The target is the Bacterial toxin 50 domain-containing protein, or a domain of it: MGNYTGGTAVNRQVSGDEIFYKYHGKDNRLGKTHNYVTQKQYTSEVELRNDLAILDEWGIEIDRVTTFRPPKGTWVSEGTAAKQVGDFTDEFRPGGGYQGLLDINNLPKSSWIRTDKLPEGFKQ

The starting design is a 68-residue minibinder: METKAEKFLREMREVLAKIKDPKVRAKLVSYIARFEDQVAANPKAADRKVKRFNKPFQKFLAKNGLDQ

The two are predicted to dock like this:
Amino acid sequence: MGNYTGGTAVNRQVSGDEIFYKYHGKDNRLGKTHNYVTQKQYTSEVELRNDLAILDEWGIEIDRVTTFRPPKGTWVSEGTAAKQVGDFTDEFRPGGGYQGLLDINNLPKSSWIRTDKLPEGFKQ
Amino acid sequence: METKAEKFLREMREVLAKIKDPKVRAKLVSYIARFEDQVAANPKAADRKVKRFNKPFQKFLAKNGLDQ
Repeated sequence: MGNYTGGTAVNRQVSGDEIFYKYHGKDNRLGKTHNYVTQKQYTSEVELRNDLAILDEWGIEIDRVTTFRPPKGTWVSEGTAAKQVGDFTDEFRPGGGYQGLLDINNLPKSSWIRTDKLPEGFKQ
Repeated sequence: METKAEKFLREMREVLAKIKDPKVRAKLVSYIARFEDQVAANPKAADRKVKRFNKPFQKFLAKNGLDQ
């Protein structure tokens, strides 16, 4: 997977007390191709996009965050987000934020804590 | 009546017709296809996404000397 710094991730099992966040748009279909999560809470879209290297040119709307607490023993592939340079534009985002890969669609319903709309001040 | 997404597609295709460099043309072809997939998946959502897709399109135009 080229989406991690250094091209590698570490596979591990969660403790059951760990919280993960998925930043996404109201159309959840945008997340079906990439089940990436983070452990950091962000206060602005710029901060989030830079840390997770999410390019504007990908057309990903971000207006909400879903909180997960996966059960003990759930596998996560984790590392830091690799830098991204846009093919369509010269957009550069450095990455370096926590990035985990979870099989969100196979988590038990109890792992889905809540989905919150991001405040208007989060955008821009 | 032309939707926002249909207008955006028409505008991008008008620019595509002006591009001579095959590498630059290929980038815009792929970008148009990406937006077309959004329209096919959810036309109402695609209308709401036009602004999000237009920002990189304007950067692309400026980068390649295609803006006015």

The site is mostly loop and distinctly acidic. On the target, helical D56, E57 and W58 lead into a loop carrying G59, I60 and E61, with D27 nearby. A second patch runs from D87 through F88 and T89 to D90 on a strand. The binder meets this surface with its second and third helices. The structures and binding outcomes described here all come from computation, not measurement. Each variant is made from, and ranked against, the best design so far, called the incumbent.

## Variant 1: Y31E and F60W

The prediction for Y31E with F60W is impaired binding. In the starting binder, Y31 on helix 2 lies against target E57 and F88, and F60 on helix 3 also meets F88. The variant has no reliable placement, so its contacts cannot be read. A carboxylate beside target E57 could be repelled, and a tryptophan could crowd F88, but the pair does not separate these possibilities. The starting design stays.

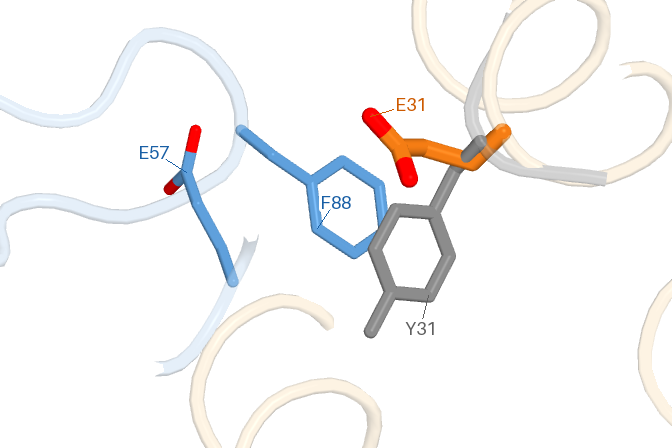
Y31E, with the variant laid onto the earlier design's pose, showing the old side chain in gray, the new one in orange and target E57 and F88 in blue. Throughout, dashed lines are the polar contacts of just the one model drawn; the text goes by what most predictions agree on, which may be fewer bonds.

## Variant 2: D37G and K49W

Together, D37G and K49W are predicted to strengthen binding. Binder position 37, on helix 2, makes no lasting contact before or after. On helix 3, K49 grazes target D27, while the tryptophan only brushes target G59 and E61. Binder R48 gains a salt bridge to target E61, and binder K55 loses one to target D56.

These contacts do not readily explain the gain. Removing a negative charge may suit an acidic target, though neither change is tested alone here. Both pass into the new incumbent.

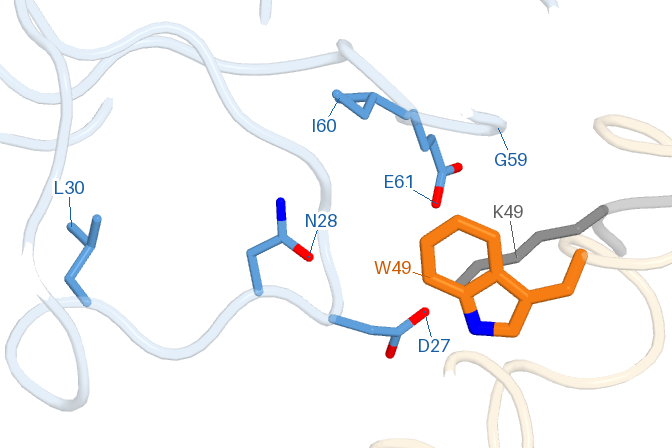
K49W with target D27, N28, L30, G59, I60 and E61.

## Variant 3: K27I

Predicted binding holds with K27I. The lysine, on binder helix 2, rests against target D87; the isoleucine keeps that contact and also reaches target F88. The added nonpolar contact may simply offset the loss of a positive charge near an aspartate. The change is not kept.

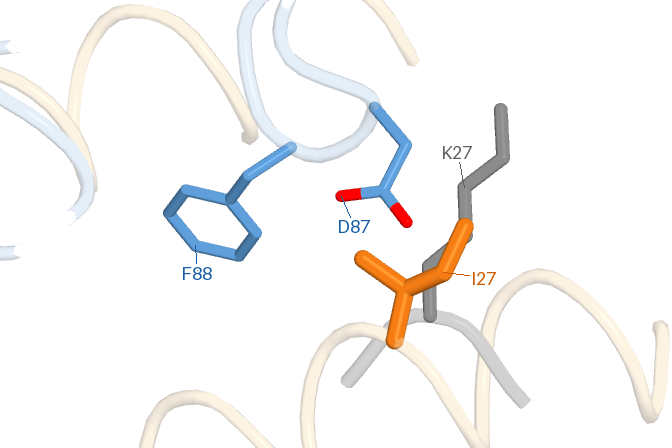
K27I beside target D87 and F88.

## Variant 4: R52V

In the R52V variant, the modelled association is stronger than in the incumbent. Binder R52, on helix 3, forms a salt bridge with target E45 and lies on target G59, but also sits close to the positive charge of target R49. Valine keeps only the G59 contact, and binder K55 regains its bridge to target D56.

A compact nonpolar group can settle against the backbone that glycine leaves exposed. Relief of the repulsion, along with the restored bridge, plausibly outweighs the lost ion pair. This variant becomes the incumbent.

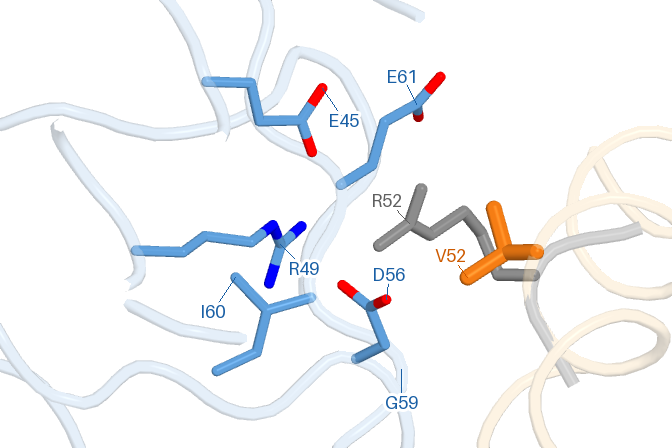
R52V among target E45, R49, D56, G59, I60 and E61.

## Variant 5: R34I and A45G

The variant carrying R34I and A45G is a weaker predicted binder than the incumbent. Binder R34 reaches from helix 2 to hydrogen-bond with the backbone of target E57, while A45, in a binder loop, touches target D27. Neither replacement holds a steady contact, although binder N42 now meets D27. An isoleucine side chain cannot donate the hydrogen bond, and glycine may loosen the loop, so either could be responsible. Both are dropped.

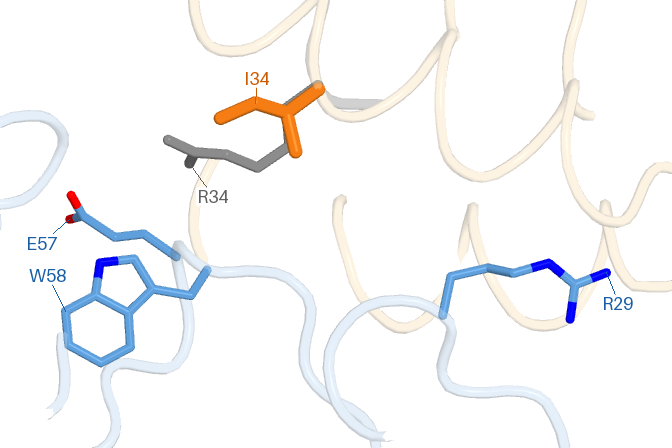
R34I with target R29, E57 and W58.

## Variant 6: P56L

For P56L, the calculation gives severely impaired binding. Binder P56, in helix 3, nestles against target D56, E57 and F88, spanning both patches of the site. With leucine, no dependable pose emerges. The longer side chain may not fit this junction, or the proline may shape the helix in a way the interface needs. Proline stays.

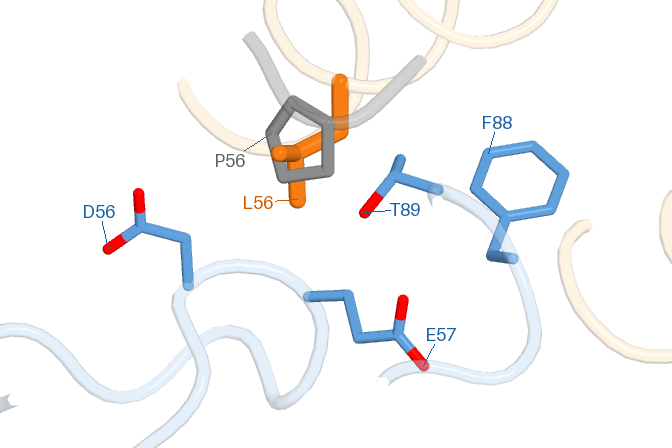
P56L with target D56, E57, F88 and T89.

## Variant 7: F60L

Putting F60L into the binder greatly weakens predicted binding. Binder F60 lies against target F88, and the leucine variant cannot be placed with confidence. Since leucine is also hydrophobic, the likely requirement is the size and flat face of the phenyl ring against its aromatic partner. The incumbent keeps F60.

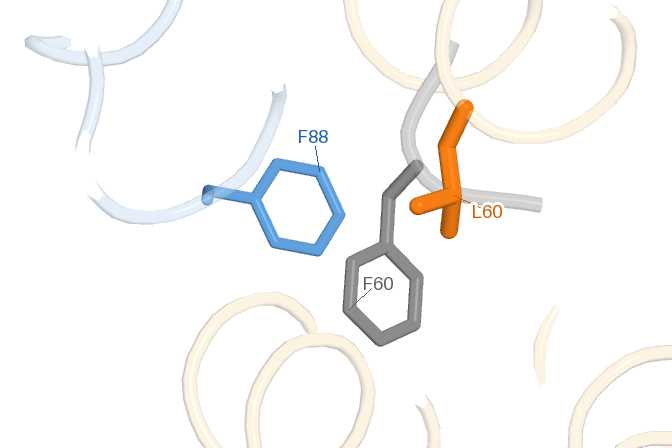
F60L beside target F88.

## Variant 8: K55Y

With K55Y, computed binding stays about level. On binder helix 3, the lysine's salt bridge to target D56 gives way to a tyrosine leaning on the same residue. Binder R48 meanwhile picks up contact with target K26 and a bridge to target D63, which may compensate. K55 is retained.

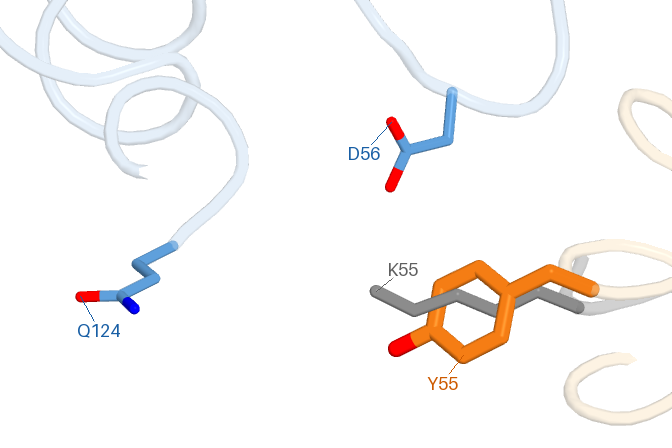
K55Y with target D56 and Q124.

## Variant 9: W49K

In the W49K variant, the predicted hold on the target is stronger than in the incumbent. The binder's tryptophan, by now resting on target D27, reverts to the starting lysine, which hydrogen-bonds to the backbone of target G59. Binder Q38 shifts its hydrogen bond from the backbone of target G59 to that of W58, and binder K63 loses contacts with target D87 and T89.

A flexible, positive donor may suit these acidic loops better than a bulky indole. The result also hints that D37G supplied the gain in variant 2, though R52V has since altered the surroundings. The new incumbent carries D37G and R52V, with K49 restored.

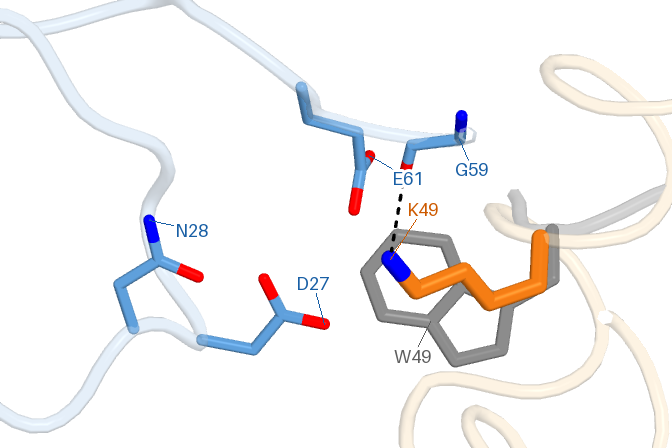
W49K with target D27, N28, G59 and E61.

## Variant 10: K49Y

The K49Y variant is much like the incumbent in modelled binding. The lysine's hydrogen bond to target G59 is exchanged for a tyrosine that touches and hydrogen-bonds to target D27. Binder Q38 gains a bond to the target G59 backbone and binder K63 meets target T89, while binder A45 leaves D27. The two polar arrangements appear roughly equivalent, and lysine stays.

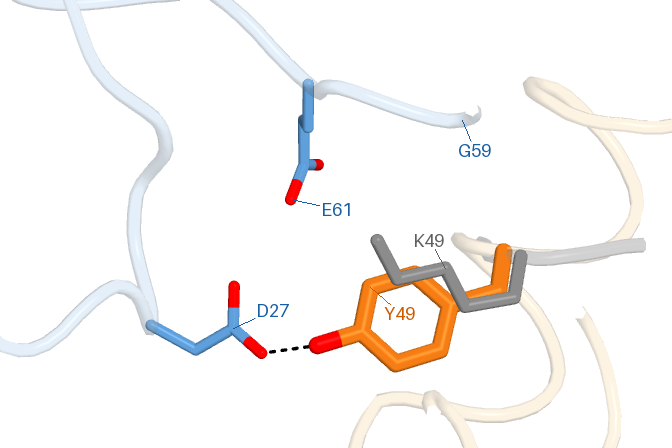
K49Y with target D27, G59 and E61.

## Variant 11: F53Y and K59R

The model returns poorer binding for F53Y with K59R. Both helix 3 positions keep their partners, binder 53 on target G59 and binder 59 on target T89. The losses are on helix 2: binder K27 and Q38 give up hydrogen bonds to the target backbone, and binder R34 no longer lies against target W58. This suggests a shift in how the binder sits, which cannot be assigned to either change alone. Neither is kept.

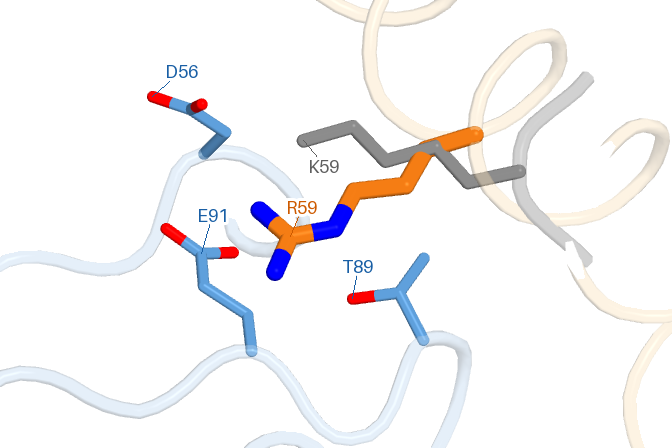
K59R with target D56, T89 and E91.

## Variant 12: R48N

R48N leaves predicted binding essentially as it is. The arginine, on binder helix 3, forms salt bridges with target D27 and E61. Asparagine instead hydrogen-bonds to E61 and touches target K26. A neutral polar group seems sufficient, perhaps because ion pairs gain little where water competes for them. The incumbent is unchanged.

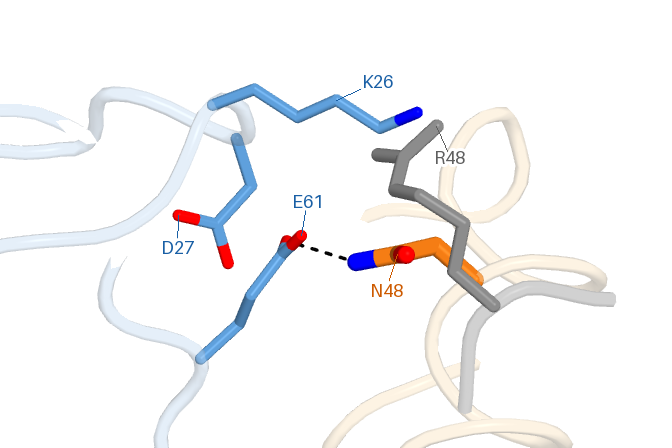
R48N with target K26, D27 and E61.

## Variant 13: Y31K

Computed binding worsens sharply with Y31K. The binder's tyrosine lies across target E57 and F88, and with lysine there is no trustworthy pose. Although a positive charge might seem a good match for E57, it apparently cannot replace the ring. Loss of that ring could also have contributed in variant 1, where the charge was opposite. Y31 stays.

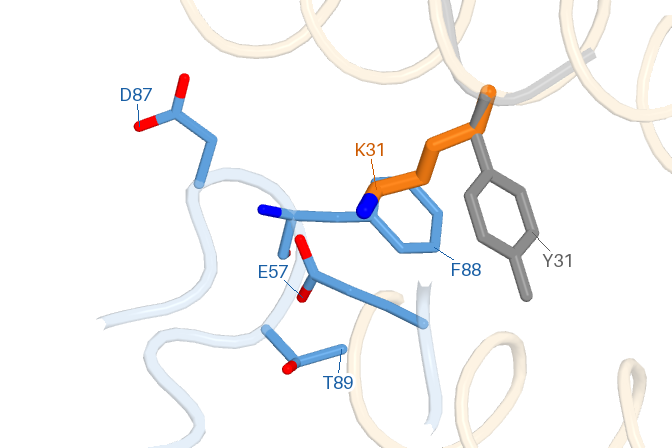
Y31K, with the variant laid onto the earlier design's pose, beside target E57, D87, F88 and T89.

## Variant 14: Y31F

In the Y31F variant, the modelled interaction is weaker than in the incumbent. Phenylalanine still meets target E57 and F88. Elsewhere, binder K27 and Q38 lose their hydrogen bonds to the target backbone and binder R48 loses its packing against target E61, while binder K55 settles against target D56. The ring seems enough to preserve a pose. The hydroxyl may refine it, but has no evident hydrogen-bond partner to explain how. Tyrosine is retained.

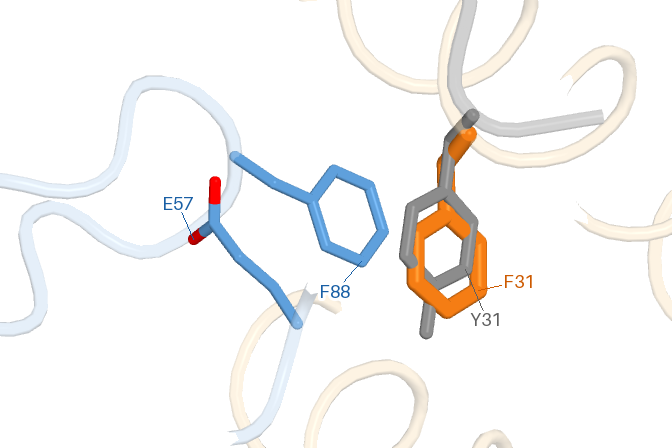
Y31F beside target E57 and F88.

## Variant 15: K49L and K63L

The variant with K49L and K63L is expected to bind about as well as the incumbent. Binder L49 loses the backbone hydrogen bond and only skims target G59. Further along helix 3, L63 gives up the salt bridge to target D90 but lies against T89 and D90. Binder K59 takes over that bridge, possibly cushioning the loss, while binder K27 loses its bond to target D87. Neither leucine is carried forward.

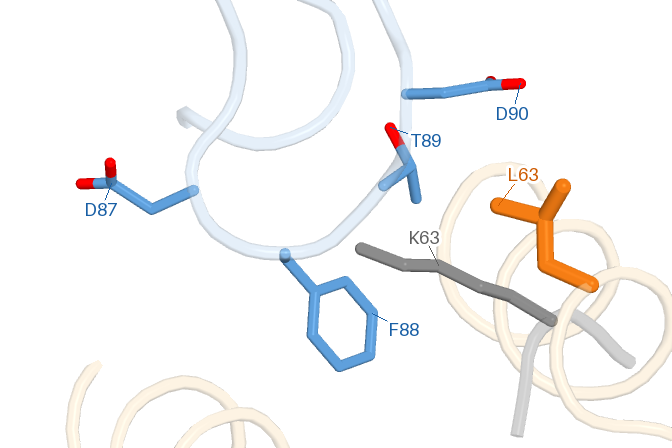
K63L with target D87, F88, T89 and D90.

## Variant 16: K59Q

The computed result for K59Q is largely unaltered binding. Glutamine rests on target T89 as the lysine does, and the only contact lost is between binder A45 and target D27. The charge at binder position 59 therefore looks dispensable, but the change is not adopted.

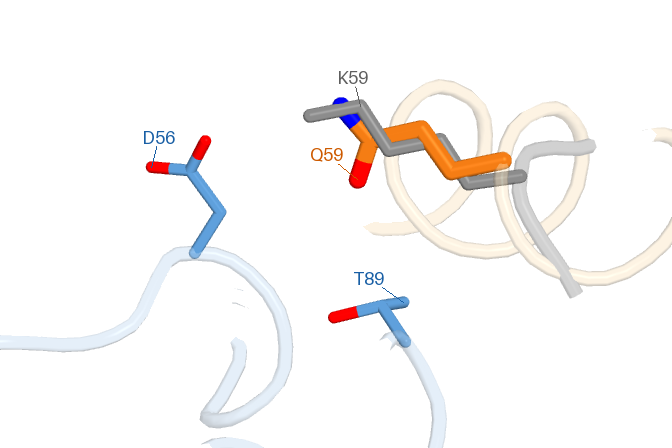
K59Q with target D56 and T89.

## Variant 17: R34Y and K49H

Combining R34Y and K49H weakens predicted binding. Binder Y34 still lies on target W58, but hydrogen-bonds to its backbone instead of that of E57. Binder H49 trades the bond to target G59 for one to target D27, and touches both D27 and L30.

New salt bridges join binder K27 to target D90 and binder K59 to target D56, yet binder K27 and Q38 lose their bonds to the target backbone. Both variants that replace R34 fare worse, which casts suspicion on that position, but each includes a second change. The incumbent stands.

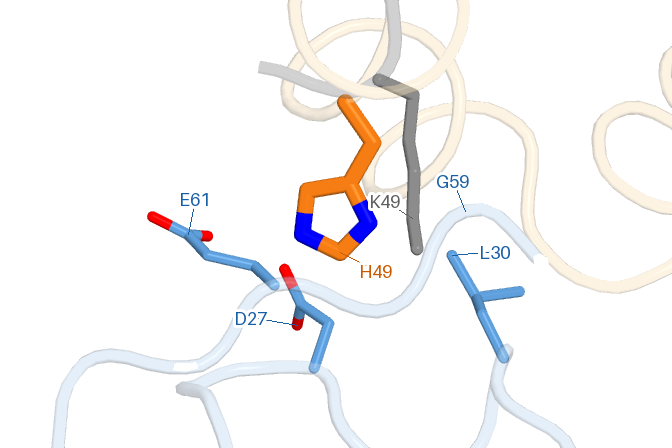
K49H with target D27, L30, G59 and E61.

## Variant 18: K59W

Modelled binding holds with K59W. The tryptophan keeps the lysine's contact with target T89 and extends to E91, while binder A45 comes away from target D27. There seems to be room for bulk here, with no net reward. The change is not kept.

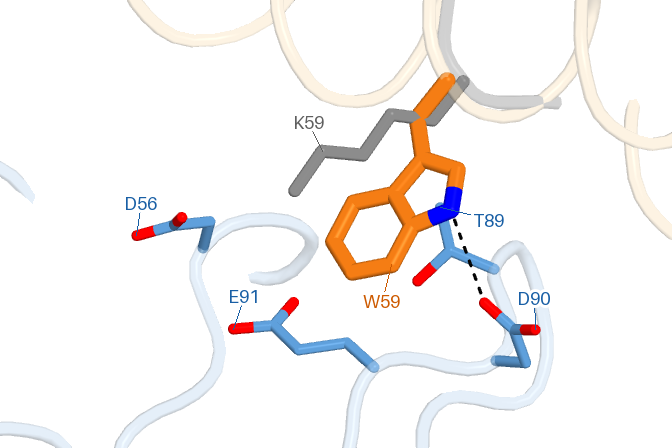
K59W with target D56, T89, D90 and E91.

## The final design

The best design of the series is variant 9: METKAEKFLREMREVLAKIKDPKVRAKLVSYIARFEGQVAANPKAADRKVKVFNKPFQKFLAKNGLDQ

It differs from the start only by D37G and R52V, yet ranks far higher in predicted binding, and its interface is modelled with confidence.

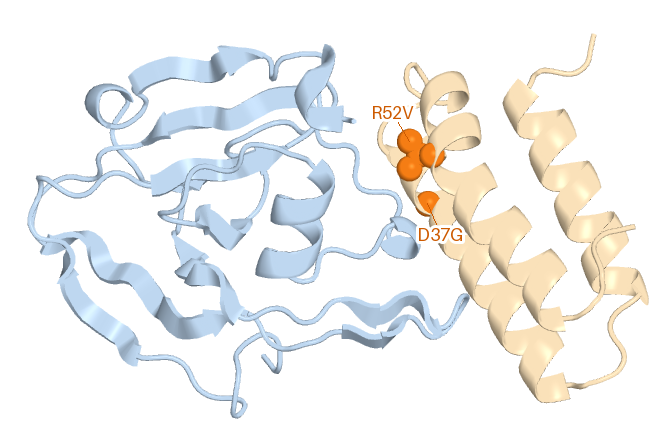
The whole final complex, with the target in pale blue, the binder in pale orange and the changes from the start, D37G and R52V, as orange spheres.

## What this target wants

The predictions favor a closely fitted cluster around target F88 and E57, made of binder L28, Y31, P56 and F60. They prefer an aromatic ring at 31, tyrosine over phenylalanine, along with proline at 56 and phenylalanine at 60. Charge at 31 and leucine at 56 or 60 are to be avoided.

Over target G59, they favor a small nonpolar side chain at binder 52, beside F53, in place of an arginine that approaches target R49. Binder K27, R34 and Q38 hydrogen-bond to the target backbone and look worth preserving, and glycine looks preferable to aspartate at binder 37. The evidence for these is indirect, however, and K27 could be replaced without a clear cost in an earlier incumbent.

Binder positions 48, 49, 55, 59 and 63 are more forgiving, although lysine is preferred to tryptophan at 49. Acidic as the site is, the predictions treat individual salt bridges as exchangeable and depend much more on the fit around target F88.